Interviewer: The target is an S1 RNA binding domain-containing protein from Actinomycetes.

Target sequence: MDEYAWPAGPEVPEPEAVRRSWAETVVALPVGSHVGGEVIGRQRFGVFIRVEGISNAVALAEITAMPRGMELPPLGAHVEGTVIDHAHHNHQVKIRLPV

Starting minibinder: MSELVRAVLRRLRRRLREAVRELEAEGFPEAARDARRFFSRMERRVREMTSEEDQLELLKILADAIRNARTSAANLFFYQ

Computed backbone of the complex, before any changes:
């Protein structure tokens, strides 16, 4: 498996399911709330996370929402963070990772 | 900030504007706004850094992100 990958595989929610559940996801994960999950995609700009506890939610942690100098979490890693925004156009929860 | 870093930022800003125009023309203004906001956050981080090597590394990441944004909105961040 490459160090960088778009979300792929059986653990990745189907895009249509993510879209259909988006309103529920926003209600369940308001800005400021705590979120945890597994890294299911890794790109130079950030990591995609399958949100635990919510069956069809995907989060993105951009490198600008991580401490300076922090290495991008590897694929499969568990991460925890705080919701900072909702990207309605592509149904992504934006999160910040702590030190 | 070195002249090299400034020159690269100017070039990337021009490419971002082009990508934004394409996204807006294709009917994806929210994706265009997200791309502009991402660029602003990346630029701010570059300006806060003190090492030219670190700045250039971050600019490579920004260049890659802009290149991805120039595809159709269907390919921008996987979920359409």
């Amino acid at each position: 498996m490459d160090e960088y990958a778009w979300p792929a595989g059986p653990e990745v929610p189907e895009p249509e399911a993510v879209r259909r559940s988006w309103a529920e996801t926003v209600v369940a994960l308001p800005v400021g709330s705590h979120v945890g999950g597994e890294v299911i995609g890794r790109q130079r700009f950030g990591v995609f996370i399958r949100v635990e506890g919510i069956s069809n939610a995907v989060a993105l942690a951009e490198i600008t929402a991580m401490p300076r100098g922090m290495e991008l979490p590897p694929l499969g890693a568990h991460v925890e963070g705080t919701v900072i925004d909702h990207a309605h156009h592509n149904h992504q929860v934006k999160i910040r990772l702590p030190v | 900030m070195s002249e090299l870093v400034r020159a690269v930022l100017r070039r990337l800003r021009r490419r971002l504007r082009e990508a934004v125009r394409e996204l807006e023309a294709e009917g994806f203004p929210e994706a265009a706004r997200d791309a502009r906001r991402f660029f602003s956050r990346m630029e701010r981080r570059v300006r806060e850094m003190t090492s030219e090597e670190d700045q250039l590394e971050l600019l490579k990441i920004l260049a890659d992100a802009i290149r991805n944004a120039r595809t159709s909105a269907a390919n921008l961040f996987f979920y359409q």

Designer: Every structure here is a model, and every effect on binding is computed from those models rather than measured.

Interviewer: Binder loop residue Y79 grazes target N90. Does Y79->M compromise binding relative to the starting template?

Designer: No, it is predicted to match it. The pose shifts, but methionine also only brushes N90, so the position probably contributes little in this template.

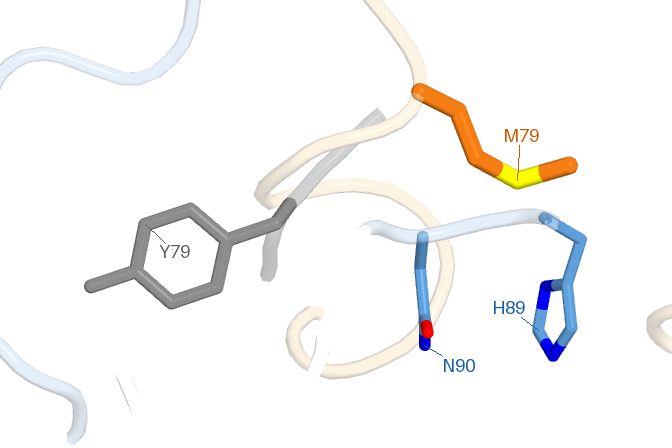
Y79->M near target H89 and N90, with the old binder overlaid on the new pose, the old side chain gray, the new orange and target residues blue. Each close-up shows one of several predicted models, with close polar atoms joined by dashes; a bond that most other predictions lack is treated as absent in the text.

Interviewer: D34, on binder helix 2, rests against target H89 and forms a salt bridge with K94. Is D34->P worth synthesizing for tighter binding?

Designer: No, predicted binding is far worse. No reliable pose emerges; proline removes the charge and likely disrupts the helix.

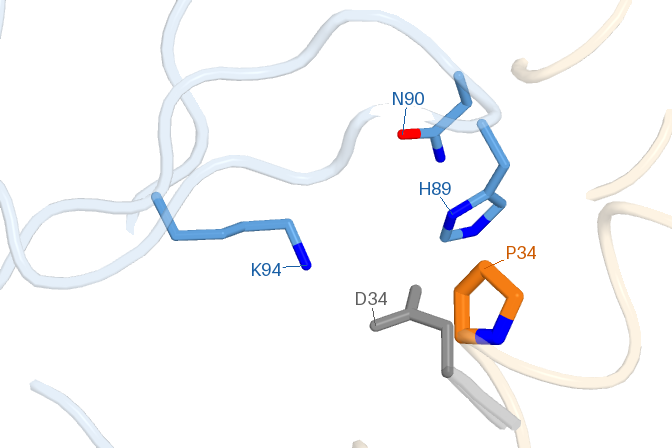
D34->P with target H89, N90 and K94.

Interviewer: On the same helix, F38 lies against target F45 and E62. Would F38->I be expected to raise or lower binding?

Designer: Lower it sharply, most likely. The binder's placement becomes uncertain, perhaps because isoleucine, branched near the backbone, fits this helical site poorly.

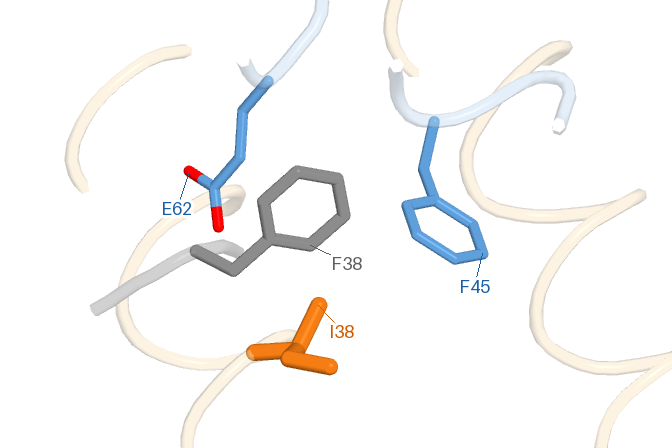
F38->I with target F45 and E62.

Interviewer: E30, also on helix 2, contacts target H89. What is the impact of E30->L?

Designer: Predicted binding strength decreases, with no dependable pose. The histidine may prefer an acidic neighbor to a hydrocarbon.

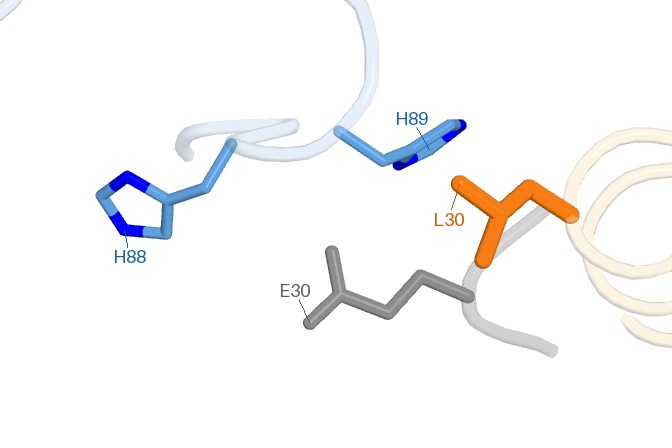
E30->L with target H88 and H89.

Interviewer: Next along the binder, A31 skims target H89. Does A31->N compromise binding?

Designer: No, modelled binding matches the template. Asparagine also skims H89. Binder D34 trades its H89 packing and K94 salt bridge for a hydrogen bond to H89, changes that may offset each other.

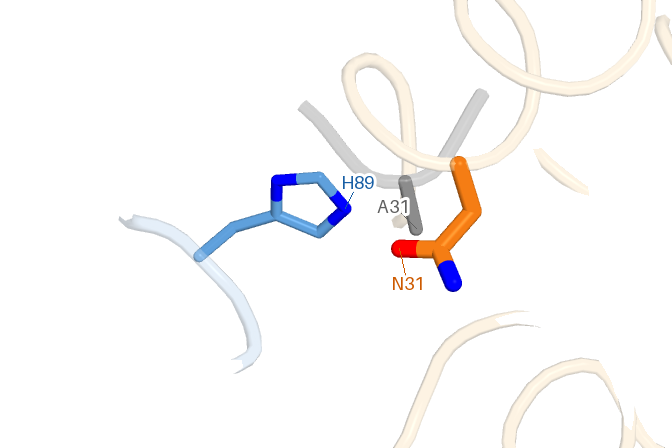
A31->N with target H89.

Interviewer: Back to binder Y79, which brushes target N90. Is Y79->R worth making?

Designer: Probably not; predicted binding looks unchanged. In a shifted pose, arginine meets target W6, but binder D34 nears target E62, and their repulsion may cancel any gain.

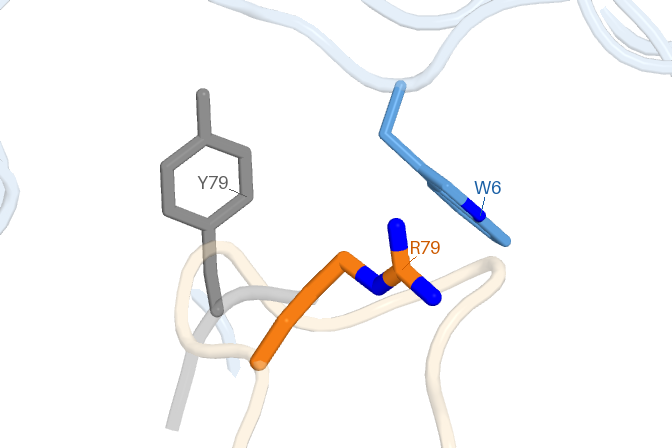
Y79->R with target W6, the old binder overlaid on the new pose.

Interviewer: K60, on binder helix 3, has no consistent target contact. Would K60->E raise or lower binding?

Designer: It is expected to raise it, so this variant becomes the template. Glutamate has no consistent partner here either, leaving the gain unexplained by contacts.

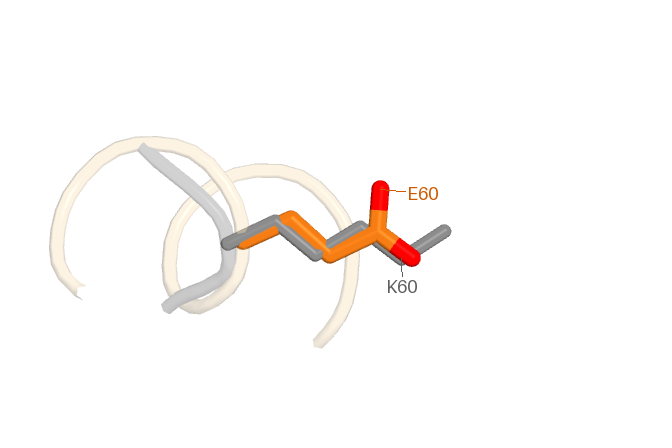
K60->E, with no target residue close enough to draw.

Interviewer: Binder loop residue A74 lightly touches target W6 and N90. What does A74->S do?

Designer: Computed binding strength is essentially unaffected. Serine only grazes W6, suggesting a peripheral position.

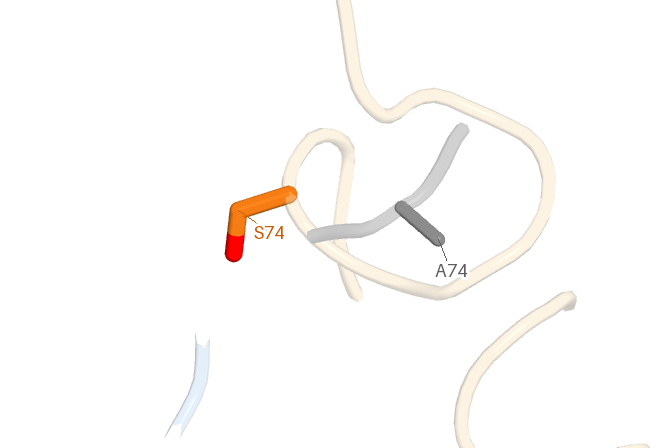
A74->S, the old binder overlaid on the new pose, with no target residue nearby.

Interviewer: Binder F38 still sits against target F45 and E62. Does F38->S compromise binding?

Designer: No, it's a predicted improvement, and the new template. Serine hydrogen-bonds to E62, so a small polar group may suit this spot better than phenylalanine or isoleucine. Binder E30 and A31 also settle against target H88 and H89 respectively, and binder R33 forms a salt bridge with target D85.

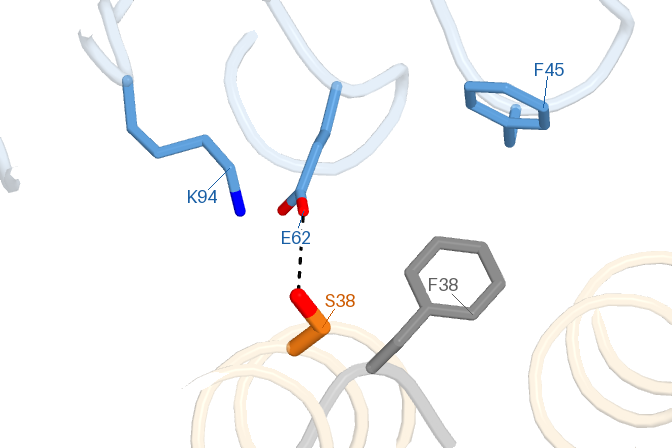
F38->S with target F45, E62 and K94.

Interviewer: Binder E30 now contacts target H88 and H89, while binder D34 touches H89, pairs with target K94 and lies near acidic D85. Is E30->S with D34->F worth synthesizing?

Designer: No, it is predicted to bind far worse, with no trustworthy pose. Losing both acids probably undermines this patch, though their effects can't be separated.

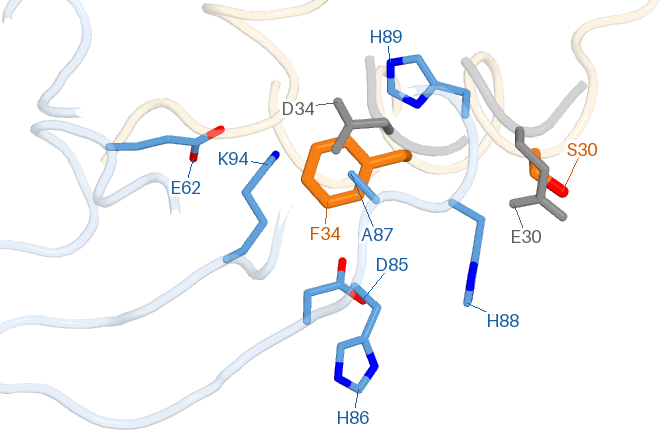
E30->S and D34->F, overlaid on the earlier pose, with target residues including D85, H88, H89 and K94.

Interviewer: Binder loop residue F77 nestles against target F45 and F48. Would F77->G raise or lower binding?

Designer: Raise it, the predictions say, and the template takes this substitution. Glycine makes no lasting target contact. Its flexibility may let the binder's tail rearrange, but that is conjecture.

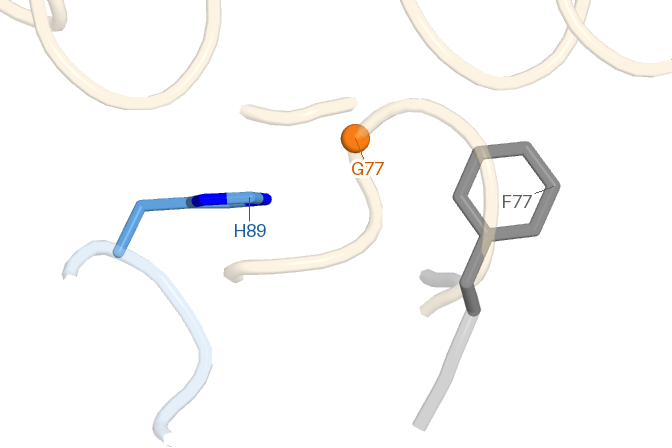
F77->G with target H89, the old binder overlaid on the new pose.

Interviewer: With binder E30 against target H88 and H89, what is the impact of E30->K?

Designer: Modelled binding strength decreases. Lysine still touches both histidines, so, taken with the leucine result, the negative charge seems to matter.

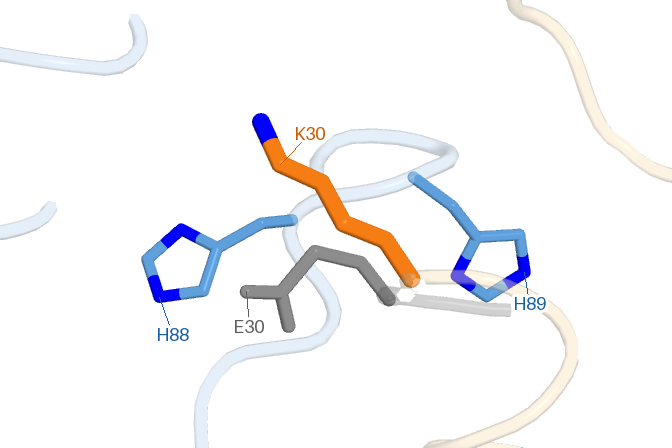
E30->K with target H88 and H89.

Interviewer: In this template, binder Y79 lies against target F45, L60 and E62. Does Y79->N compromise binding?

Designer: Yes, it is predicted to. Asparagine keeps none of those contacts. Replacing tyrosine probably costs more now that its ring is engaged than when it merely grazes the target.

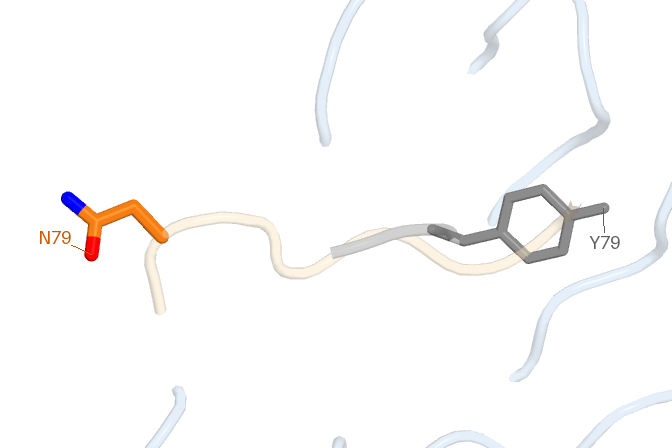
Y79->N, the old binder overlaid on the new pose, with no target residue nearby.

Interviewer: E48, on binder helix 2, forms a salt bridge with target R68. Is E48->Y worth making?

Designer: Probably not; computed binding is about the same. Tyrosine hardly reaches R68, suggesting that the bridge adds little.

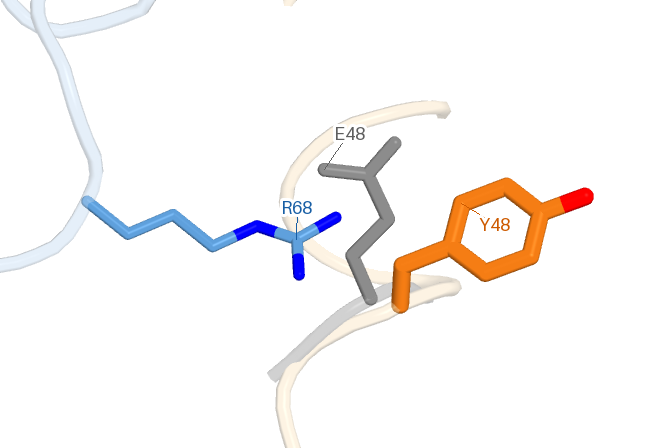
E48->Y with target R68.

Interviewer: M42, on that helix, leans on target T64. Would M42->T be expected to raise or lower binding?

Designer: Lower it, most likely. Although binder F78 gains contact with target P15, threonine scarcely touches T64 and is probably too short to fill the space.

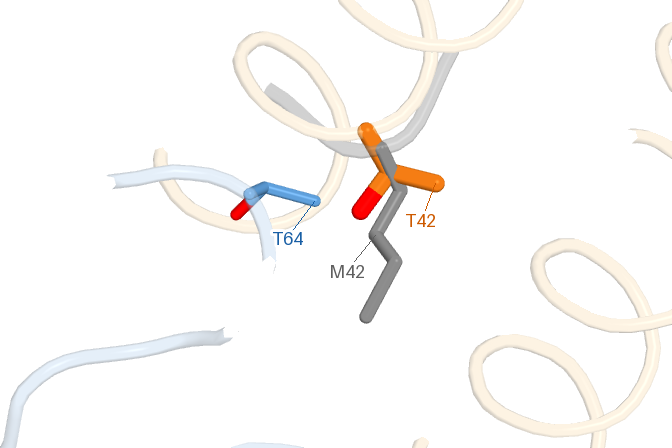
M42->T with target T64.

Interviewer: R33, also on helix 2, pairs with target D85. How does R33->H affect binding?

Designer: Predicted binding strength decreases. Histidine has no steady partner, presumably because it is shorter and mostly uncharged.

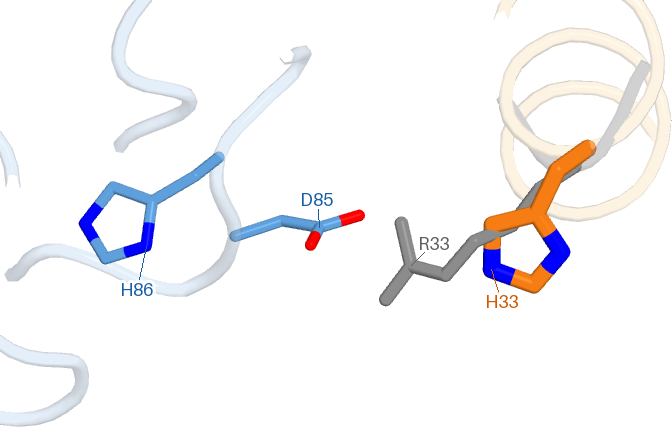
R33->H with target D85 and H86.

Interviewer: Binder M42 contacts target T64, while N68 on binder helix 3 has no regular contact. Does M42->Y with N68->Y compromise binding?

Designer: No, the pair is a predicted improvement and is kept. The pose shifts: binder Y42 rests on target I63 and T64, while binder Y68 meets target W6, F45 and F48 and hydrogen-bonds to Q92. Binder R41, I61 and S72 gain contacts, though E30 leaves target H88 and R33 loses its bridge. The rings plausibly cover more nonpolar surface, but neither substitution can be credited alone.

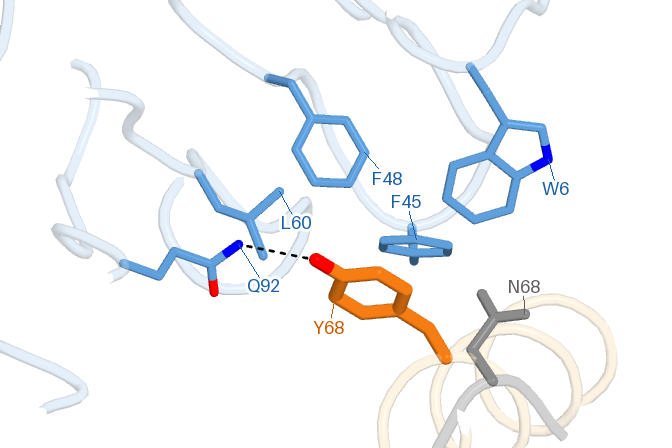
N68->Y with target W6, F45, F48, L60 and Q92, the old binder overlaid on the new pose.

Interviewer: Which variant ranks best overall?

Designer: The one carrying F38->S, M42->Y, K60->E, N68->Y and F77->G. It is predicted to bind far better than the start, with a confidently modelled interface.

Its sequence: MSELVRAVLRRLRRRLREAVRELEAEGFPEAARDARRSFSRYERRVREMTSEEDQLELLEILADAIRYARTSAANLGFYQ

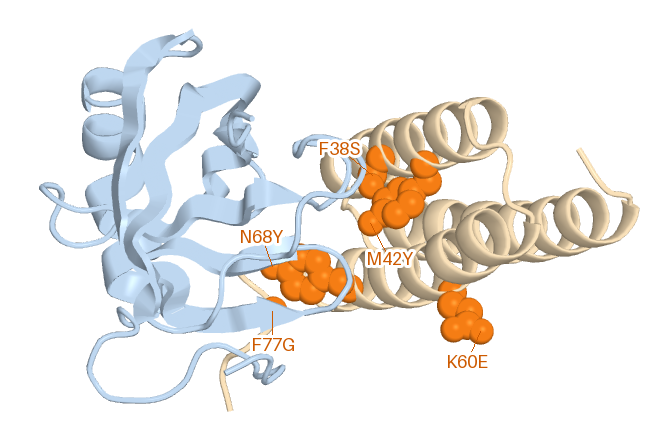
The final complex, with the target pale blue, the binder pale orange and side chains differing from the start as orange spheres.

Interviewer: What does this target want from a binder?

Designer: On binder helix 2, the predictions favor acids at 30 and 34, facing target H89 and K94, and a small hydrogen-bonding residue at 38, facing target E62. In the best model, binder R37 and R41 pair with target D85 and E62, and binder R45 hydrogen-bonds to the target backbone at I63, T64 and M66, though no variant tests these arginines.

They also favor tyrosines at binder 42 and 68 together, covering target I63, T64 and the aromatic patch of W6, F45 and F48. Glutamate is preferred at binder 60, where it ultimately joins binder D64 in pairing with target R44. In the binder's tail, glycine is favored at 77, and alongside it, tyrosine over asparagine at 79.

The predictions argue against proline at binder 34, isoleucine at 38, threonine at 42, giving up the acid at 30, and histidine at 33 where arginine bridges to target D85.